Scientist: The target is an immunity protein 35 domain-containing protein from Rhodobacterales: MAEEQQTLTAEAIVDKAFDYFEKLVSRGKQLDGVLLEGLEPEDDGWIVSIGFNGRRYETSEPTSPSAMAALSGFGSKTTKTVREVRHFHLDKQGNFQRLT

The starting antibody Fv, numbered sequentially along each chain, is: VH: QVQLQQSDAELVKPGASVKISCKASGYTFTGNPMHWAKQKPEQGLEWIGYIYAGYGWIKYNEKFKGKATLTADKSSSTAYMQLNSLTSEDSAVYFCKRRFNNHWGQGTTLTVSS VL: DIQMTQSPASLSVSVGETVTITCRASENIDDFLAWYQQKQGKSPQLLVYAADNLADGVPSRFSGSGSGTQYSLKINSLQSEDFGSYYCQHYKNSKWTFGGGTRLEIK

Computed backbone of the complex, before any changes:
Amino acid sequence: MAEEQQTLTAEAIVDKAFDYFEKLVSRGKQLDGVLLEGLEPEDDGWIVSIGFNGRRYETSEPTSPSAMAALSGFGSKTTKTVREVRHFHLDKQGNFQRLT
Amino acid sequence: QVQLQQSDAELVKPGASVKISCKASGYTFTGNPMHWAKQKPEQGLEWIGYIYAGYGWIKYNEKFKGKATLTADKSSSTAYMQLNSLTSEDSAVYFCKRRFNNHWGQGTTLTVSS
Amino acid sequence: DIQMTQSPASLSVSVGETVTITCRASENIDDFLAWYQQKQGKSPQLLVYAADNLADGVPSRFSGSGSGTQYSLKINSLQSEDFGSYYCQHYKNSKWTFGGGTRLEIK
């Protein structure tokens, strides 16, 4: 059957991408900040971008402008989160092609 | 910490309507579809549909079109399911569940009795 | 719509035994298959996703297998906390269908 007779909506494409996100990326873990970041057409399908909060790291920032405090690490620590994005390449029928 | 807190149990008369709520916290509500399911004793689980509040997308199981209406309030991060024209067949526990991860609401028991 | 046929409907077994629960889909579901455990009065809890991936925190005595239209959940060396109900669910295309369930009881 020709694919054009069963044209998928943007909703349906995103639904398929979320299935692959669970299978390949989250893998049953509790990921934080999961969001649809983009939906873009390409010649033979779609790119669905899904983002999430990834690795956390701590930084030390001085609570005083003193250079000695900065060198000694007497500043306060803060936790930063890096956003991660995965790009799901689907064809016109919504079949998974690759993850980047 | 992700939590889905559903409204309290309801006892209602046949023919009435009820609106069940599911308040989400600990994640970005508008970026994650909210699903609803029905569980009757001894009959297992049935999918009702979902709402993707950030895009206004709503999908229903055909069985529940006309019976259930899904809505959301983005400012309070709360999903709602309204059930209309209630009969004894609607007596069940209703769950909300966000699409990803193992996060179900605690369930809302609906009893439809004359 | 994709139908899910789960068997058996119930099992009566002893602690330490191995059990297998099966689900058959009416068409290929591309491994978009989850298994849930539900204790009486509680919400379902995810055991397996994508047919054979254990959810975080699930004991290794649980395993999922299968592909296409045939899927299984195996529980090795059953423990007392494993009694309850089990459901398979396909989630292909964000349409969900649950199997009829399997009640696992102490013999």

Colleague: All structures and binding effects here are inferred by computation, not measured.

Scientist: Is VH arginine 99 to tyrosine, with VL asparagine 93 to valine and serine 94 to tyrosine, likely to harm binding?

Colleague: Yes, likely harmful. Originally, VH Arg99 forms a salt bridge with target Asp19, while VL Asn93 and Ser94 hydrogen-bond to target Lys16 and Asp15. The mutant has no reliable pose, perhaps because this charged helix needs those polar partners.

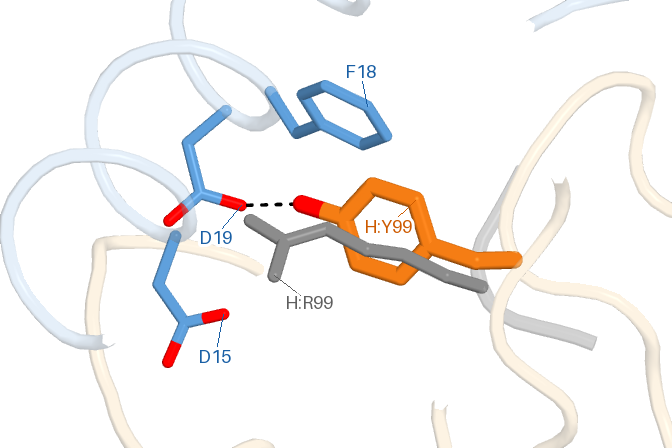
VH arginine 99 to tyrosine near target Asp15, Phe18 and Asp19, with the old side chain gray, the new orange and the target blue. Here and below, any dashes link polar atoms that lie close in one sampled model; the text follows the consensus of the predictions, so the two can differ.

Scientist: What do you predict for VH threonine 28 to isoleucine?

Colleague: Complex formation is predicted to be about unchanged. Isoleucine keeps this CDR-H1 contact with target Leu35 and adds Gly33, apparently to little benefit. The starting design stays.

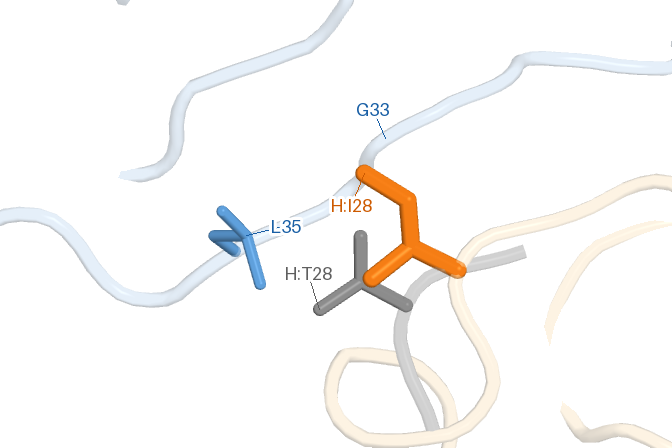
VH threonine 28 to isoleucine beside target Gly33 and Leu35.

Scientist: Does VH tyrosine 55 to asparagine, with VL tyrosine 91 to serine and serine 94 to histidine, affect binding?

Colleague: Yes, it weakens predicted binding. VH Tyr55 normally rests against target Leu36, and VL Tyr91 grazes target Asp19 and Glu22. Losing both rings may cost surface fit, but the mutant's placement is uncertain.

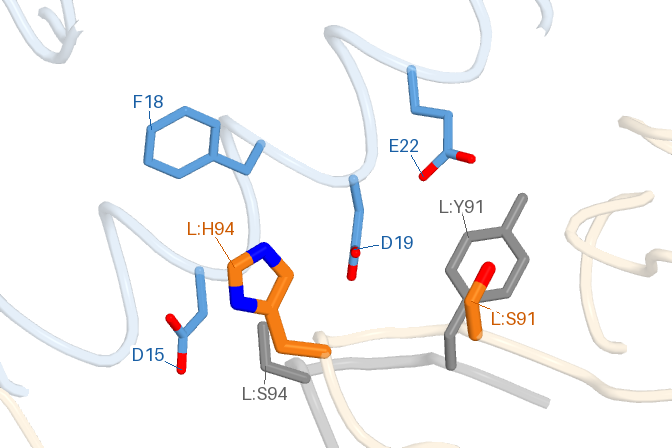
VL serine 94 to histidine and tyrosine 91 to serine near target Asp15, Asp19 and Glu22.

Scientist: Would VH tyrosine 52 to phenylalanine and tryptophan 57 to asparagine, plus VL phenylalanine 32 to serine, be harmful?

Colleague: Yes, likely so. VH Trp57 covers target Ala10, Glu11 and Val14, and VL Phe32 covers target Asp19, Tyr20 and Lys23. Small polar replacements probably leave that surface bare, though no dependable pose emerges.

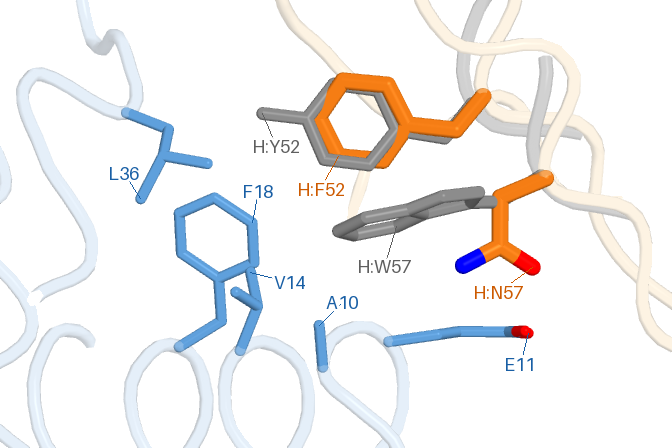
VH tyrosine 52 to phenylalanine and tryptophan 57 to asparagine, overlaid on the earlier pose near target Glu11, Val14 and Phe18.

Scientist: What is your prediction for VH threonine 28 to alanine with tyrosine 52 to histidine?

Colleague: Complex formation is predicted to be disfavoured. The original residues touch target Leu35 and Phe18, respectively. Histidine may suit the hydrophobic Phe18 poorly, but without a trustworthy pose the cause is unclear.

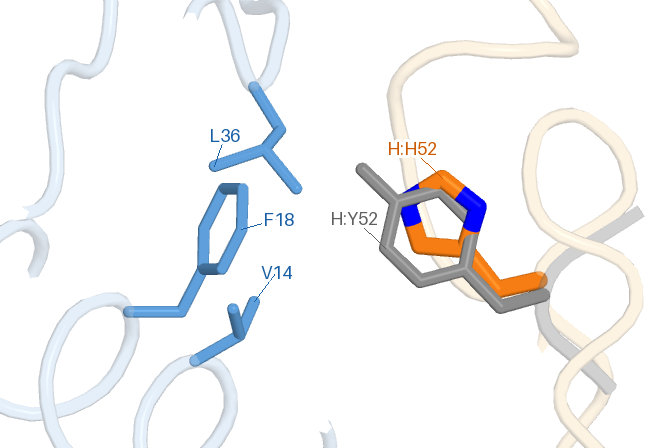
VH tyrosine 52 to histidine near target Val14, Phe18 and Leu36.

Scientist: Do VH threonine 28 to aspartate and tyrosine 52 to leucine, with VL alanine 50 to valine, do anything?

Colleague: Yes, they greatly strengthen predicted binding, making this the best design so far. VH Asp28 still contacts target Leu35, while VH Leu52 only brushes target Phe18 and Leu36. VL Val50 lies against target Glu22 and Lys23, where alanine hardly reached. VH Gly31 also gains a backbone hydrogen bond with target Leu36. The fit may be closer, but these edits can't be credited separately.

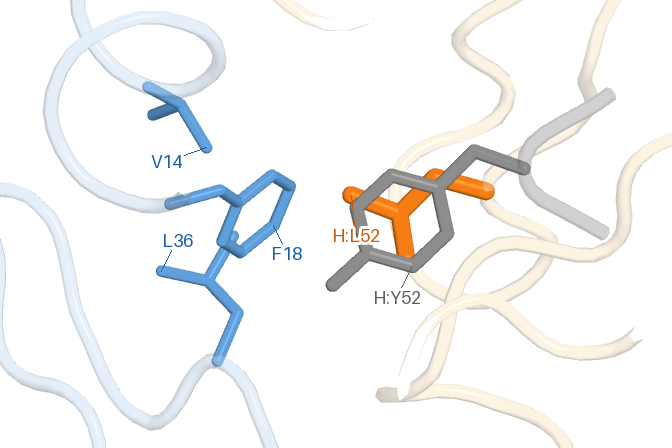
VH tyrosine 52 to leucine near target Val14, Phe18 and Leu36.

Scientist: Is VH asparagine 102 to phenylalanine, with VL lysine 92 to arginine and serine 94 to proline, likely harmful?

Colleague: Yes, likely very harmful, and the pose becomes unreliable. Beforehand, the VH Asn102 backbone bonds to target Gln30, and VL Ser94 to target Asp15. Proline cannot donate a hydrogen bond and might distort CDR-L3.

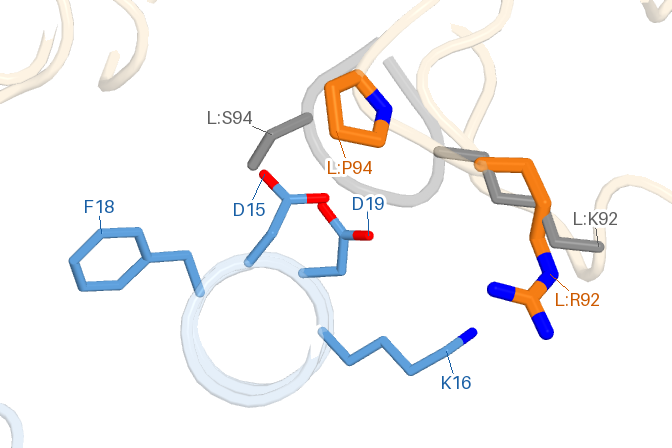
VL serine 94 to proline and lysine 92 to arginine near target Asp15, Lys16 and Asp19.

Scientist: How should VH aspartate 28 to isoleucine with VL phenylalanine 32 to asparagine fare?

Colleague: Complex formation is predicted to be strongly disfavoured, with no settled pose. Isoleucine was tolerated at VH 28 earlier, so suspicion falls on losing the VL ring against target Asp19 and Lys23, although Asp28 may matter too.

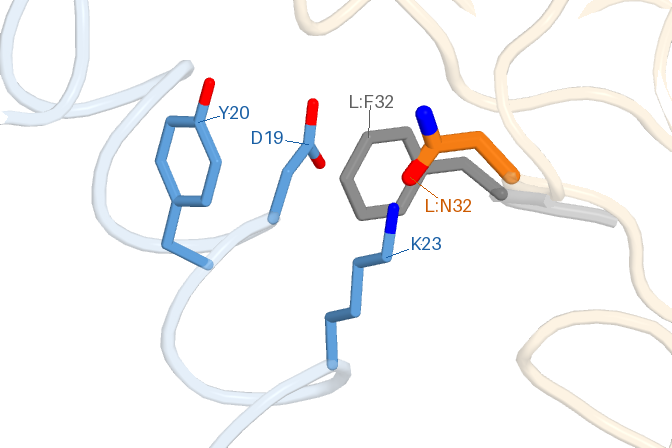
VL phenylalanine 32 to asparagine, overlaid on the earlier pose near target Asp19, Tyr20 and Lys23.

Scientist: Does VL asparagine 93 to aspartate do anything at all?

Colleague: Yes, it strengthens predicted binding and joins the best design so far. The hydrogen bond to target Lys16 becomes a salt bridge, and VL Tyr91 gains a hydrogen bond to target Glu22. These seem to outweigh the like charge of nearby target Asp19, to which the backbone still bonds.

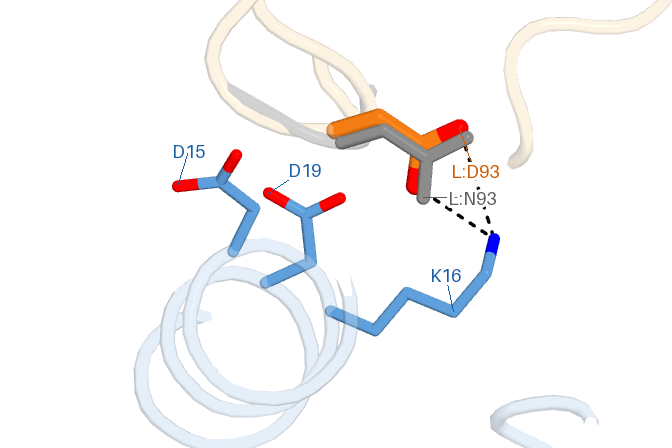
VL asparagine 93 to aspartate near target Asp15, Lys16 and Asp19.

Scientist: Is VH tyrosine 50 to glutamate with VL aspartate 52 to asparagine likely to hurt?

Colleague: Yes, likely harmful. VH Tyr50 hydrogen-bonds to target Asp15, whereas glutamate puts negative charge beside both Asp15 and Glu11. The VL edit reduces a salt bridge with target Arg27 to a hydrogen bond. Both plausibly worsen charge matching.

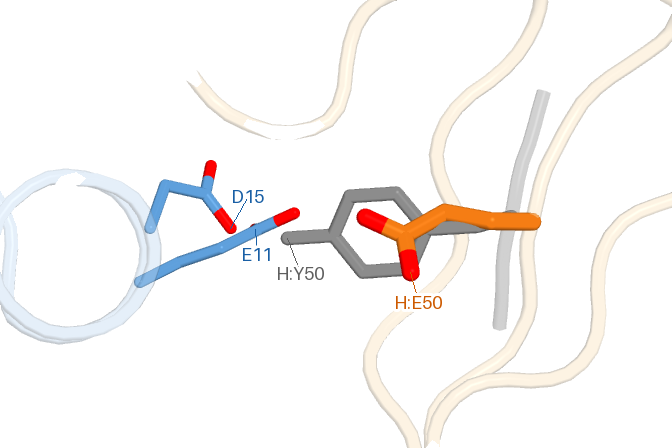
VH tyrosine 50 to glutamate near target Glu11 and Asp15.

Scientist: What do you expect from VH glycine 31 to alanine and proline 33 to phenylalanine?

Colleague: Complex formation is predicted to be strongly disfavoured. Ala31 touches target Leu35 but loses glycine's backbone bond to Leu36. Phe33 adds target Val14 to proline's Phe18 contact. However, VH Tyr50 and Lys59 lose their bonds to target Asp15, and VH Arg99 its bridge to target Glu22. The added bulk probably displaces these polar pairs.

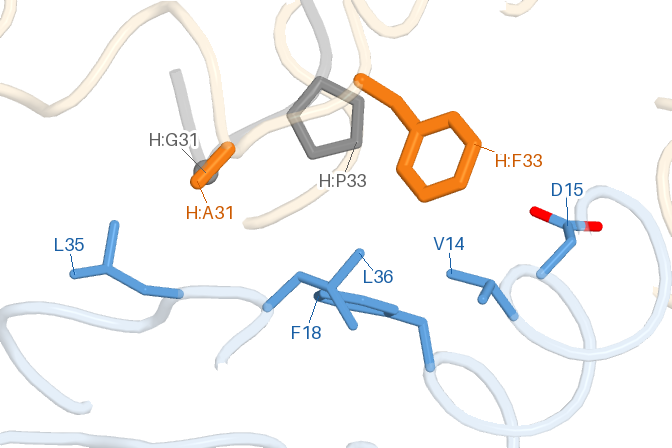
VH glycine 31 to alanine and proline 33 to phenylalanine near target Val14, Phe18 and Leu36.

Scientist: Does VH phenylalanine 100 to valine, with VL aspartate 52 to leucine and tyrosine 91 to aspartate, change binding?

Colleague: Yes, predicted binding is much weaker. VH Val100 keeps contact with target Phe18 and Val34 and adds Phe21. But VL Leu52 gives up the salt bridge to target Arg27, and VL Asp91 replaces a hydrogen bond to target Glu22 with likely repulsion.

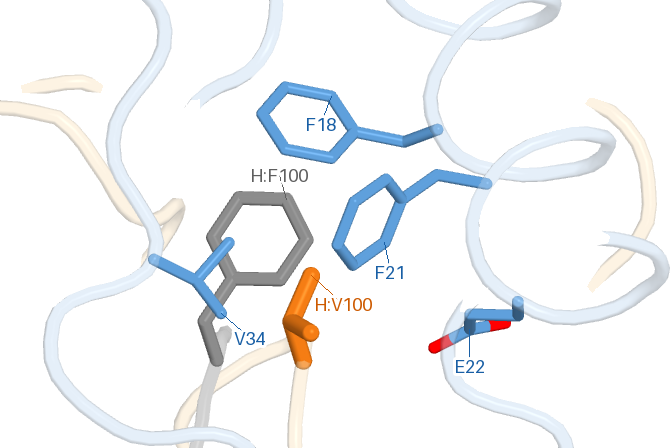
VH phenylalanine 100 to valine among target Phe18, Phe21, Glu22 and Val34.

Scientist: Would VH phenylalanine 100 to isoleucine with VL aspartate 30 to glutamate be harmful?

Colleague: Yes, likely severely, leaving no credible pose. VL Asp30 normally bonds to target Lys23 through its own backbone. VH Phe100's ring may fill the patch at target Phe18 and Val34 better than branched side chains, though neither replacement comes alone.

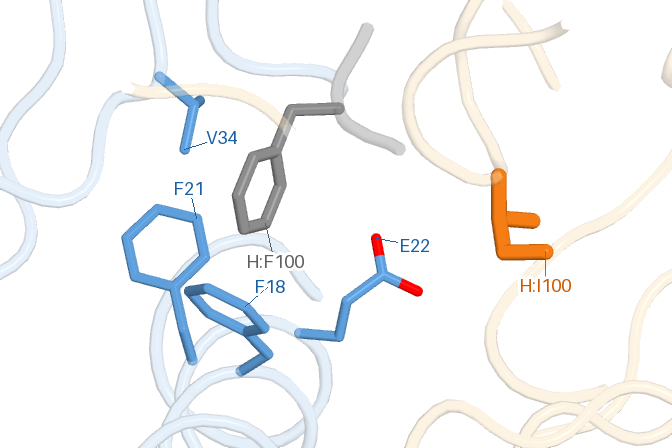
VH phenylalanine 100 to isoleucine, overlaid on the earlier pose near target Phe18, Phe21 and Val34.

Scientist: What is predicted for VH isoleucine 58 to threonine with VL serine 94 to glycine?

Colleague: Complex formation is predicted to be favoured, and both edits enter the best design so far. VH Thr58 just reaches target Glu11, where isoleucine made no lasting contact, and VL Gly94 loses serine's hydrogen bond to target Asp15. The contacts don't explain the gain.

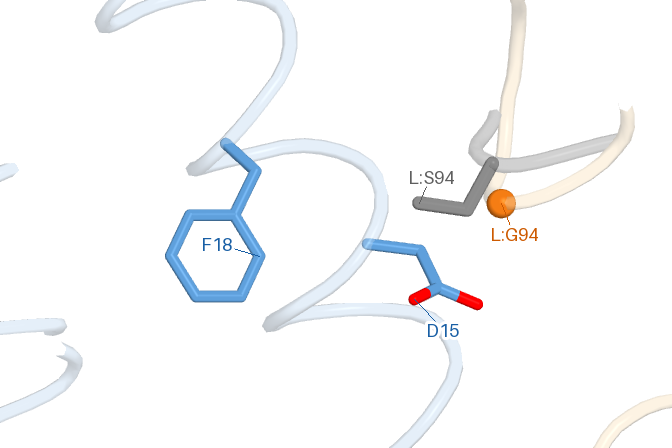
VL serine 94 to glycine near target Asp15 and Phe18.

Scientist: Does reverting VH leucine 52 to tyrosine and VL valine 50 to alanine do anything?

Colleague: Yes, it weakens predicted binding. VH Tyr52 regains target Phe18, but the backbone bond between VH Gly31 and target Leu36 disappears, and VL Ala50 no longer reaches target Glu22 and Lys23.

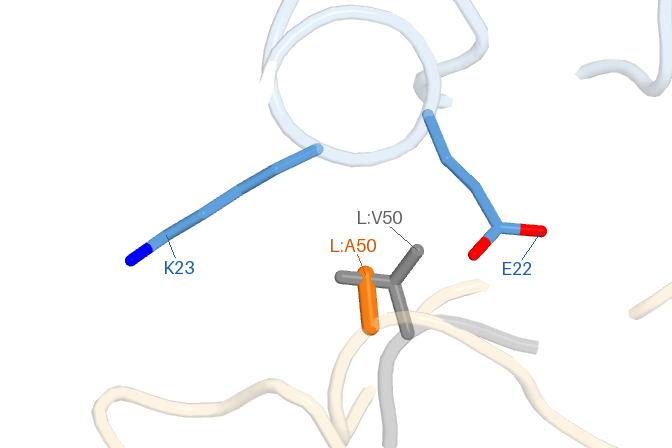
VL valine 50 to alanine near target Glu22 and Lys23.

Scientist: Is VL valine 50 to alanine likely to be harmful alone?

Colleague: Yes, likely harmful. The same contacts with target Glu22 and Lys23 vanish, as do hydrogen bonds from VL Tyr49 to target Ser26 and VL Asp56 to target Gln30. Valine therefore seems to contribute in its own right, perhaps by steadying CDR-L2 against the helix.

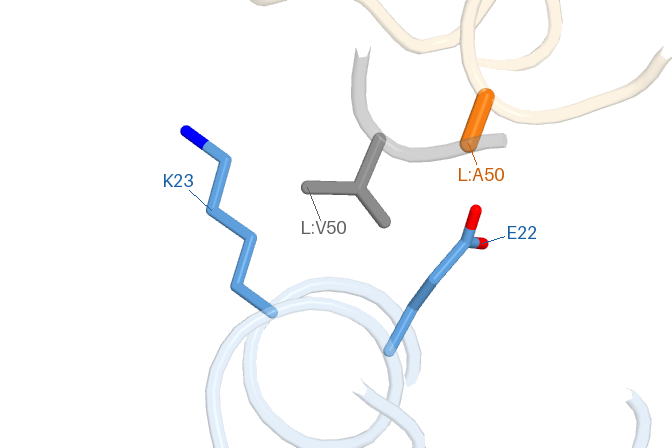
VL valine 50 to alanine beside target Glu22 and Lys23.

Scientist: Which design is best overall?

Colleague: The one carrying VH Asp28, Leu52 and Thr58 with VL Val50, Asp93 and Gly94. It has a confidently modelled interface and is predicted to bind far better than the start: VH: QVQLQQSDAELVKPGASVKISCKASGYDFTGNPMHWAKQKPEQGLEWIGYILAGYGWTKYNEKFKGKATLTADKSSSTAYMQLNSLTSEDSAVYFCKRRFNNHWGQGTTLTVSS VL: DIQMTQSPASLSVSVGETVTITCRASENIDDFLAWYQQKQGKSPQLLVYVADNLADGVPSRFSGSGSGTQYSLKINSLQSEDFGSYYCQHYKDGKWTFGGGTRLEIK

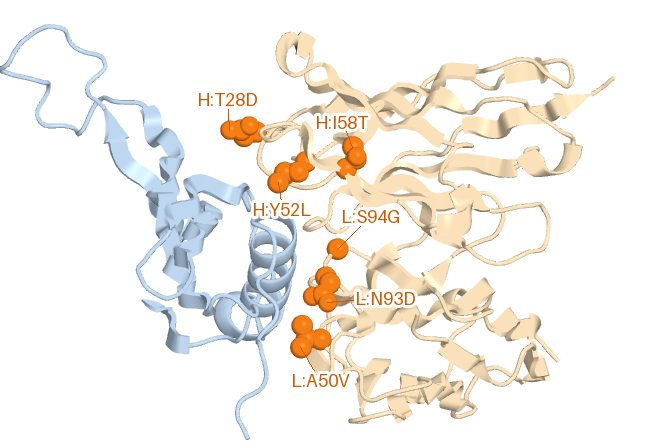
The final complex, with the target pale blue, the binder pale orange and side chains that differ from the start as orange spheres.

Scientist: So what does this target want from a binder?

Colleague: The predictions favour matched charges along its helix: VL Asp93 for target Lys16, VH Arg99 for target Asp19 and Glu22, and VH Lys59 with the Tyr50 hydroxyl for target Asp15. They also favour hydrophobic cover, with VL Val50 against target Glu22 and Lys23, and rings at VH 55, 57 and 100 and VL 32. A compact VH Gly31 and Pro33 appear to preserve the backbone bond to target Leu36.

The best-isolated evidence is for VL Asp93 and Val50. Combined edits suggest avoiding acids facing target Glu11, Asp15 or Glu22, extra bulk at VH 31 and 33, and large residues or proline at VL 94.